# Reading the interface of a nanobody against OIG-1

The target is immunoglobulin domain-containing protein oig-1 from Caenorhabditis elegans: KSSHIEDLDFTDHTNGSPKISRSSYFKQDFRLGYKLKLFCESSGNPRPQIVWYHRGVEVNPDHNRTIRFSIHGDTVSSHLEVDPTSIGDKGEYECVATNLKGSRVKKFLTDYQY

The starting nanobody, numbered sequentially along its chain, is: EVQLLESGGGLVQPGGSLRLSCAASGFLSRFDVLSWVRQAPGKGPEWVSGIILLVGQPYYAASVKGRFTISRDNSKNTLYLQMNSLRAEDTAVYYCARRRLDDPGGRFDPRGQGTLVTVSS

Predicted complex (target, then binder):
């Protein structure tokens, strides 16, 4: 074992890194003007945090976008709701679960009907 | 390439406070962890604190929790370590270092040249 700082083994990253335990299905279509709901659940040690992205841009809550989360032990569940939806809400979404030991990404593809 | 430069070290009495800075240049990924690691003379390196850039979540080693605070200012390229209630055992060279969460074999690379903190009466 090296005593050099570059060789410092703070690499228990595979033990406790985030896992996506449950999520919405990959394909998630919505009806224009109605709700789009996406769900992502992750476990890890330390407990992960979940951030949502839409077409590469972080989703922030606003008047028609709500992010709610709940915590149970080493697990966090996050729900993204867009209500009402518009044409611009289609496309790729991601939930990114991260902690000090790693990260995990789950992707979703949405499109509208009508 | 990422480059890191520490500053703010010095001599301080026990119970005192000191604030370290780390200027980062180059491209930082959302999956980077910026950390403070210290090495006392004749000892192995010890991880002190880190912050995940994606979420801004701070983490601390047990030996410093409650006394040290890691933060970033309004710029995501400057990292700080506020050290309060300093003790003789905090004497060390402090390094700012990056680790990538998306690299399974992740090591601290790069790191700065370090800044010396001496806690002595």
């Amino acid at each position: 074992k090296s005593s050099h700082i570059e060789d410092l083994d703070f690499t228990d990253h595979t033990n406790g890194s985030p896992k996506i335990s449950r999520s919405s299905y990959f394909k998630q279509d919505f009806r224009l003007g109605y709700k789009l709901k996406l769900f992502c659940e992750s476990s890890g040690n330390p407990r992960p945090q979940i951030v949502w992205y839409h077409r590469g841009v972080e989703v922030n809550p606003d008047h028609n976008r709500t992010i709610r989360f709940s915590i149970h032990g080493d697990t966090v569940s996050s729900h993204l709701e867009v209500d009402p939806t518009s044409i611009g809400d289609k496309g790729e979404y991601e939930c990114v679960a991260t902690n000090l030991k790693g990260s995990r990404v789950k992707k979703f593809l949405t499109d509208y009907q009508y | 390439e990422v480059q890191l430069l520490e500053s703010g070290g010095g001599l301080v009495q026990p119970g005192g406070s000191l604030r370290l800075s780390c200027a980062a240049s180059g491209f930082l990924s959302r999956f980077d962890v910026l950390s403070w690691v210290r090495q006392a003379p004749g000892k192995g390196p010890e991880w002190v604190s880190g912050i995940i850039l994606l979420v801004g979540q701070p983490y601390y080693a047990a030996s410093v929790k409650g006394r040290f605070t890691i933060s970033r200012d309004n710029s995501k390229n400057t990292l700080y370590l506020q050290m309060n209630s300093l003790r003789a055992e905090d004497t060390a060279v402090y390094y700012c270092a990056r680790r990538r969460l998306d690299d399974p074999g992740g090591r601290f690379d790069p790191r700065g040249q370090g800044t010396l903190v001496t806690v002595s009466s």

All structures and changes in binding described here are a computational model's predictions, not experimental observations.

## The CDR2 and CDR3 loops

What does L54->K + V55->Q + P104->Q do to the starting nanobody?

This design is less likely to bind, by the model, so the start remains the running best. The binder trades hydrophobic CDR2 side chains for a charged and a polar one, and gives up a proline in CDR3. Neither version is placed reliably on the target, so contacts cannot explain the difference.

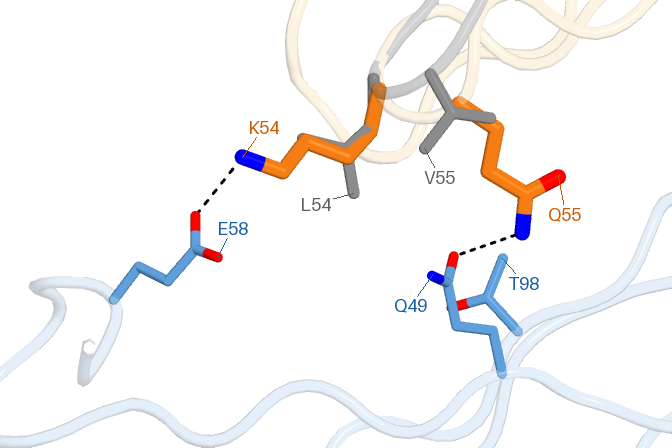
Binder changes L54->K + V55->Q near target Q49, E58 and T98, with the old binder overlaid on the new pose, old side chains in gray, new ones in orange and target residues in blue. Each close-up shows one of several predicted models, with close polar atoms joined by dashes; the text follows the consensus of the predictions, so the two can differ.

How does the binder fare with P104->H + G105->W + G106->S, all in CDR3?

It is about as likely to bind as the start, by the model, and the changes are not kept. Replacing proline and glycines alters both the bulk of a loop and the shapes open to its backbone. The binding pose is uncertain before and after, however, leaving no contacts to compare.

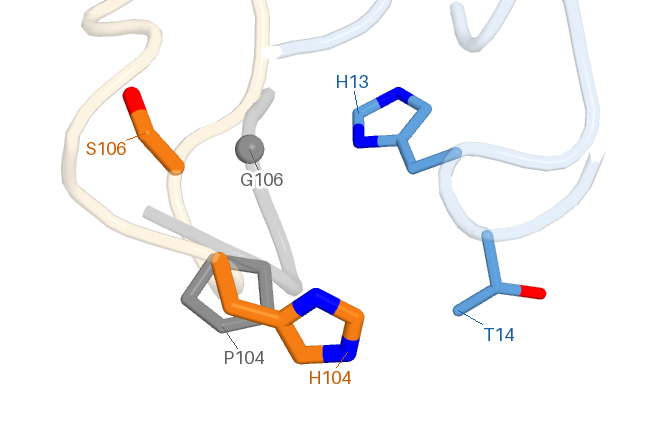
Binder changes P104->H + G106->S beside target H13 and T14.

What follows from Y59->W + L101->S + P104->S?

The combination is predicted to destabilize the complex, and the start stays in place. The binder gains a larger ring in CDR2 and small polar residues in CDR3. With no dependable pose for either version, the loss cannot be traced to a contact or to any single change.

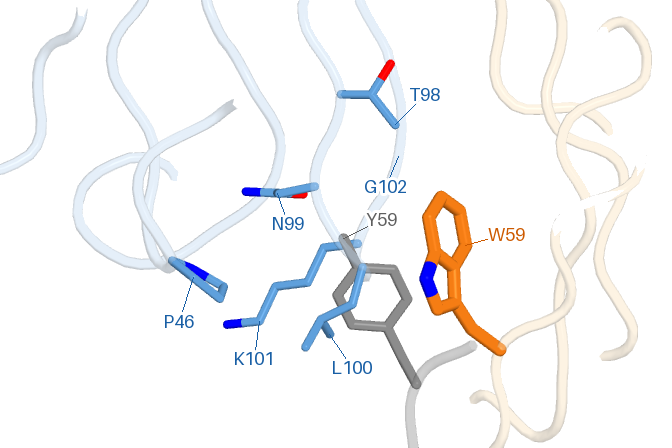
Binder change Y59->W among target P46, T98, N99, L100, K101 and G102.

## CDR1 and CDR3

What is the effect of V33->L + G105->S + F108->Y?

This design is more likely to bind, by the model, and becomes the running best, with all three changes carried forward. The nanobody now has a well-defined pose. Its L33, in CDR1, rests against target L100, and its Y108, in CDR3, lies against target I5. Binder S105 makes no lasting contact.

A leucine reaches farther than a valine and may fit the target's hydrophobic L100 more closely, while a tyrosine ring offers a broad face to an isoleucine. Because the changes arrive together, none can take the credit alone.

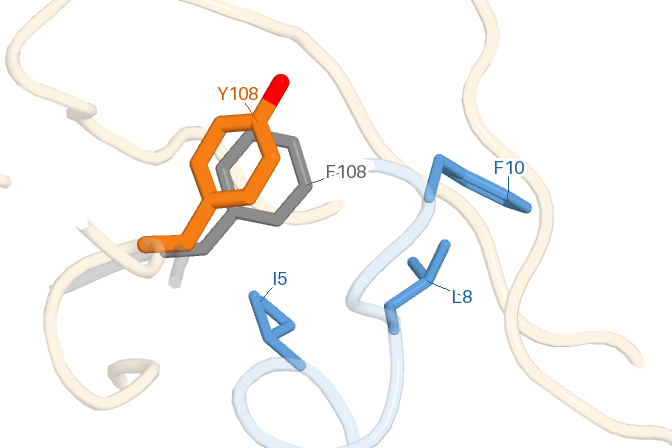
Binder change F108->Y with target I5, L8 and F10.

What happens when D102->T is made in CDR3 of this running best?

The change is predicted to destabilize the complex severely and is dropped. Binder D102 has no persistent contact with the target, yet with threonine there the pose becomes uncertain. The contacts do not explain this. One possibility is that the aspartate helps shape CDR3 in a way that the uncharged, branched threonine cannot.

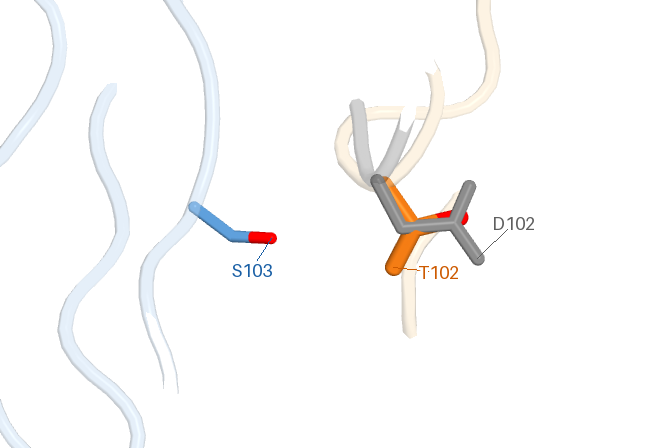
Binder change D102->T near target S103.

How does R30->Y, in CDR1, compare with the running best?

It is far less likely to bind, by the model, so arginine stays. Binder R30 forms a salt bridge with target E94 and a hydrogen bond to target Y53, whereas the tyrosine design has no reliable placement. Tyrosine can make hydrogen bonds but has no positive charge to pair with a glutamate, which plausibly accounts for part of the loss.

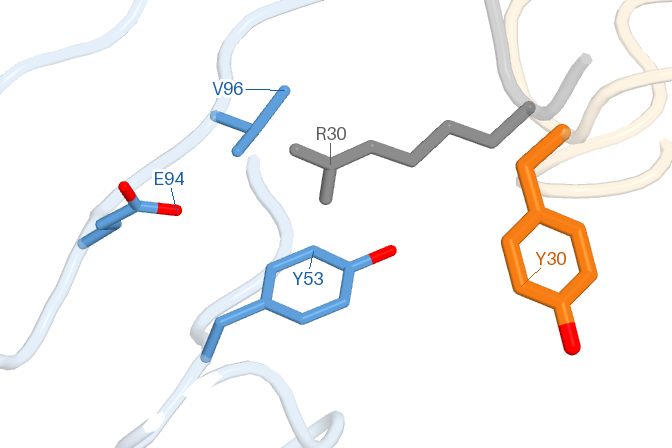
Binder change R30->Y with target Y53, E94 and V96.

## Around target Q49 and L100

What does L33->E + L53->V + V55->T do to the complex?

It is predicted to destabilize it greatly, and the running best is unchanged. Beforehand, binder L33 sits against target L100, binder V55 meets target Q49 and T98, and binder L53 has no steady partner. Afterward no clear pose remains. Placing a charged glutamate against a leucine is a likely cost, though the CDR2 changes may contribute too.

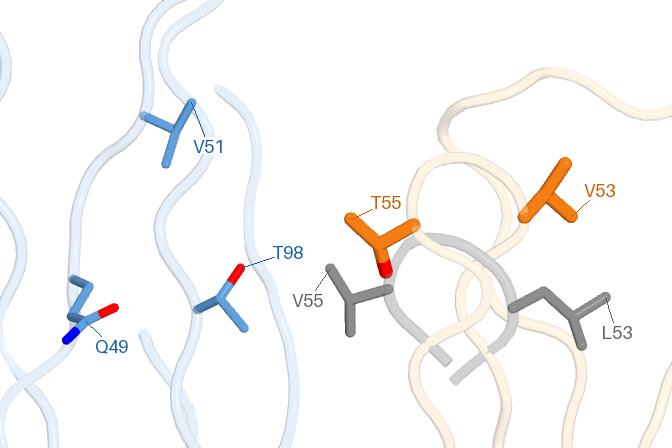
Binder changes V55->T + L53->V near target Q49, V51 and T98.

Where does I52->H + R99->F + P110->Y leave the binder?

By the model it is much less likely to bind, and the set is discarded. In the running best, binder I52 leans on target N99, binder R99 hydrogen-bonds to the backbone of target L100, and binder P110 only grazes target S3. The new design cannot be placed with confidence. A phenylalanine side chain cannot donate arginine's hydrogen bond, which makes that change a reasonable suspect, although it is not tested alone.

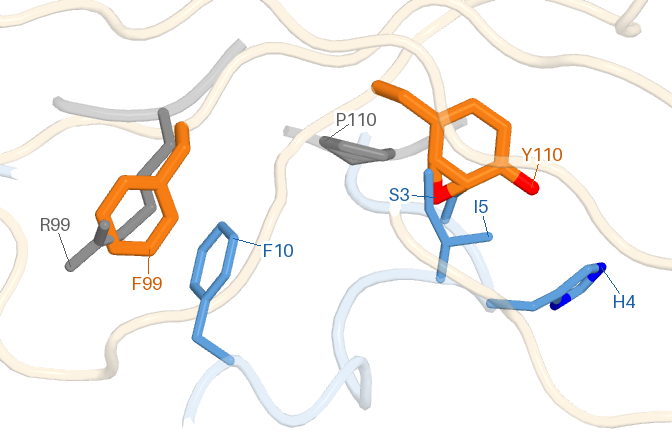
Binder changes P110->Y + R99->F near target S3, H4, I5 and F10, with the old binder overlaid on the new pose.

And what of I52->L + V55->N + P110->L?

The predicted stability of the complex is about the same, so the running best stands. Binder L52 keeps the contact with target N99 and adds target T98. Binder N55 gives up valine's contact with T98 but stays against target Q49 and hydrogen-bonds to it, as one amide can with another. Binder L110 has no consistent partner.

Elsewhere, binder Q39 engages target S3, and binder P45 replaces A97 and Y108 against target I5. The gains and losses may roughly cancel.

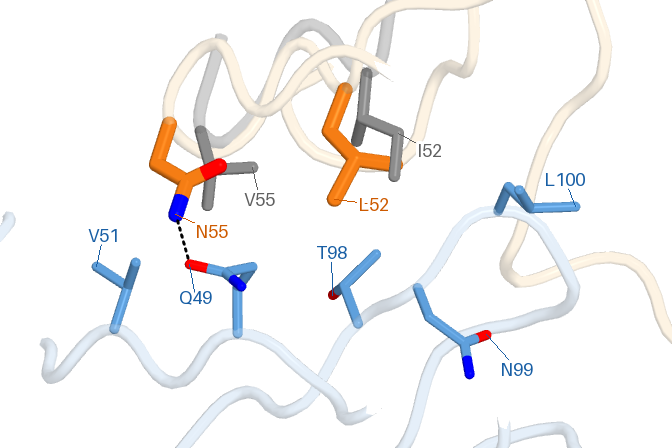
Binder changes I52->L + V55->N with target Q49, V51, T98, N99 and L100.

## The target's strands and N-terminal segment

What results from R30->V + D109->L + P110->Y?

The design is less likely to bind, by the model, and is not carried forward. Binder V30 merely brushes target Y53, losing arginine's hydrogen bond there and its salt bridge to target E94. In CDR3, light touches give way to firmer ones: binder L109 packs against target H4 with a backbone hydrogen bond, and binder Y110 pairs backbones with target S3.

Binder L33 also gains target F10, binder P45 shifts from target L8 to I5 and D7, and binder A97 and Y108 leave I5. The new contacts near the target's N-terminus apparently do not make up for what is lost.

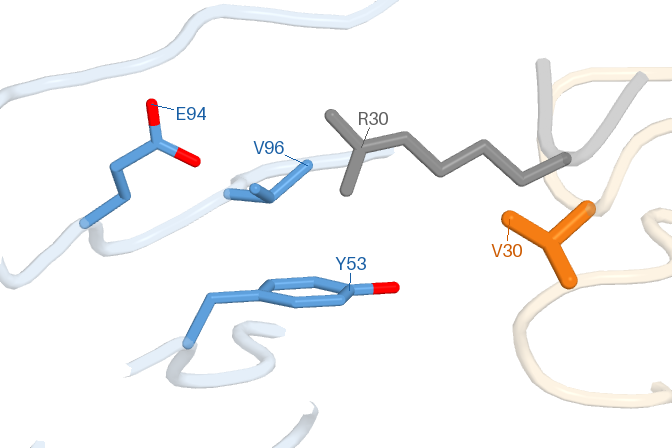
Binder change R30->V with target Y53, E94 and V96.

How does the complex respond to Q57->H + A97->L + R99->W?

These changes are predicted to destabilize it sharply, and none is kept. In the running best, binder Q57 hydrogen-bonds to target Q49, the small binder A97 fits against target I5, and binder R99 bonds to the backbone of target L100. The variant has no trustworthy pose. Extra bulk at 97 or the loss of arginine at 99 could be responsible, but this design cannot separate the three changes.

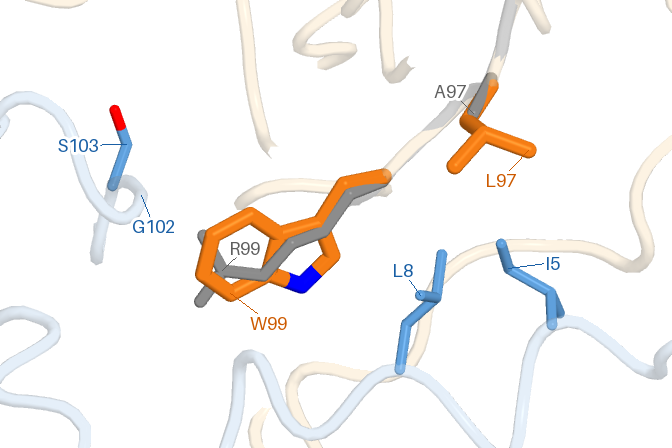
Binder changes R99->W + A97->L near target I5, L8, G102 and S103, with the old binder overlaid on the new pose.

What does the single CDR2 change L54->A do?

It makes the nanobody less likely to bind, by the model, so leucine is retained. Binder L54 lies across target Y53, V96 and T98, while alanine only just reaches target V51 and Y53. This suggests that the strand surface favors a larger hydrophobic side chain.

The effects also spread. Binder L101 loses its backbone pairing with target S103, and binder V37 and A97 lose target L8 and I5, respectively. New packing by binder I52 and V55 and a salt bridge from binder R107 to target D7 seem not to compensate.

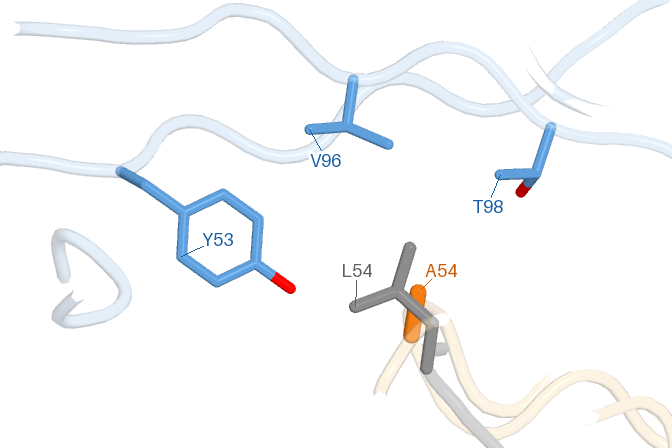
Binder change L54->A with target Y53, V96 and T98.

What comes of R30->Y + R99->E + P104->Q?

The trio is predicted to destabilize the complex heavily and is set aside. It removes the binder arginines that engage target Y53, E94 and the L100 backbone, along with a proline that has no stable contact, and the pose is left unresolved. Glutamate at 99 reverses the charge and cannot act as arginine's replacement donor. Since R30->Y is already very costly alone, though, the share due to the other changes is unknown.

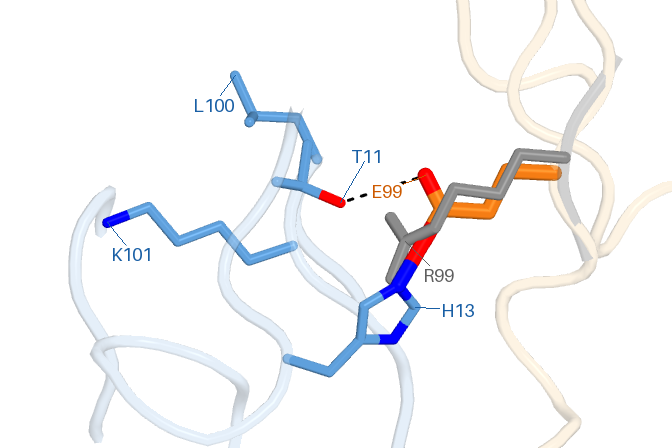
Binder change R99->E near target T11, H13, L100 and K101.

How does R107->K, in CDR3, turn out?

This design is slightly more likely to bind, by the model, and becomes the running best. Binder R107 has only a glancing contact with target E6, and K107 keeps the positive charge without a regular partner. Binder V37 and A97 lose their packing against target L8 and I5, so the contacts offer no explanation for the small gain.

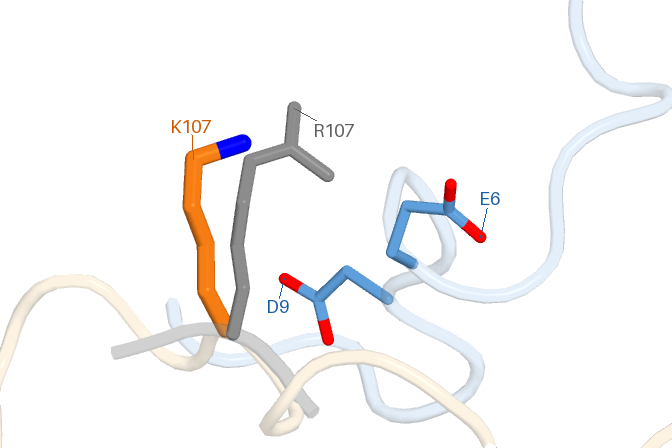
Binder change R107->K near target E6 and D9.

## The CDR2 and CDR3 contact patches

With K107 in place, what is the effect of V55->L + Q57->H + Y59->F?

The set is predicted to stabilize the complex greatly, and all three changes enter the running best. Binder L55 covers target Q49 and T98, as valine does. Binder Q57 by now only skims Q49, whereas H57 packs against it and forms a hydrogen bond. Binder F59 stays on target L100 but loses tyrosine's contact with target P46. Nearby, binder I52 gains target T98, while binder L54 leaves target Y53 and T98.

Histidine offers both a flat ring and hydrogen-bonding nitrogens, so a closer fit around target Q49 is a plausible reason, though no change is isolated. Q57->H also appears in the much poorer design with A97->L + R99->W, which shows how little a combined result says about one member.

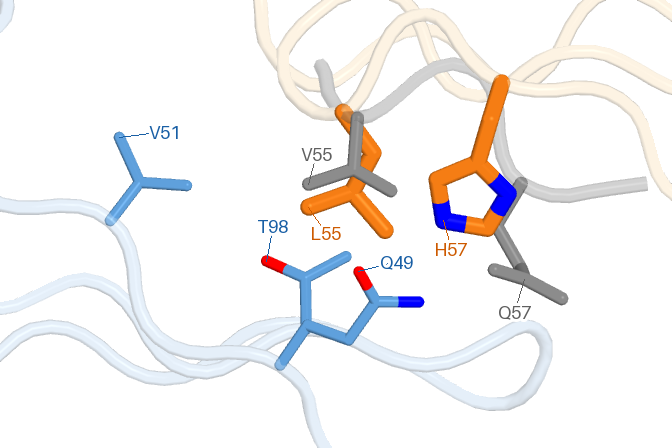
Binder changes V55->L + Q57->H with target Q49, V51 and T98.

What does L101->S + P104->Q + S105->R do in CDR3?

By the model, it leaves the nanobody far less likely to bind, and the running best holds. Before the changes, binder L101 rests on target G102 and pairs backbones with target S103. Binder S105 makes a backbone hydrogen bond to target H13, which binder P104 lightly touches. Afterward the pose is no longer well defined. Backbone bonds depend on loop shape, so the new side chains may disturb them indirectly while also removing leucine's packing.

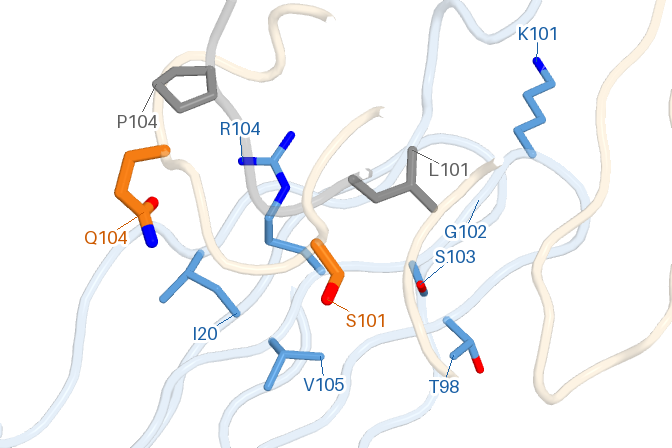
Binder changes L101->S + P104->Q among target I20, T98, K101, G102, S103, R104 and V105.

## The whole interface

The overall best design carries V33->L + V55->L + Q57->H + Y59->F + G105->S + R107->K + F108->Y. It is far more likely to bind than the start, by the model, and its interface is predicted with moderate confidence.

Its sequence is: EVQLLESGGGLVQPGGSLRLSCAASGFLSRFDLLSWVRQAPGKGPEWVSGIILLLGHPFYAASVKGRFTISRDNSKNTLYLQMNSLRAEDTAVYYCARRRLDDPSGKYDPRGQGTLVTVSS

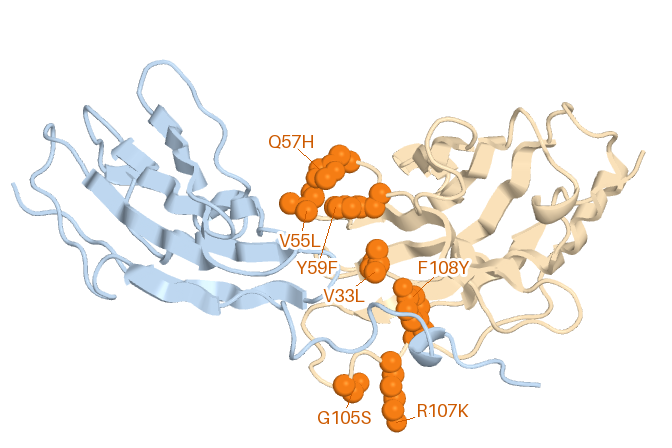
The whole final complex, with the target in pale blue, the binder in pale orange and the side chains that differ from the start as orange spheres.

The predictions favor a binder that surrounds target L100 with hydrophobic side chains, here L33, W47, I52 and F59. They favor arginine at binder position 99, which hydrogen-bonds to the backbone of target L100 and K101, and leucine at binder position 101, which rests on target G102 and pairs backbones with S103.

On the target's strands, the preferred binder has R30 to pair with target E94 and lie against Y53, and a sizeable hydrophobic residue at 54, finally against target V51. Binder L55 and H57 meet target Q49 and are favored as a group with F59. Further contacts join binder F31 to target S103 and V105, binder V37 to target I5, binder Y108 to target F10, and binder S105 to target H13.

The clearest binder changes to avoid, each tested alone, are R30->Y, L54->A and D102->T, the last despite D102 having no steady contact. Combined changes also argue, less directly, against a charge at 33, replacing R99 or putting serine at 101. The predictions favor keeping the R30 salt bridge and the hydrophobic packing over trading them for new contacts along the target's N-terminal segment.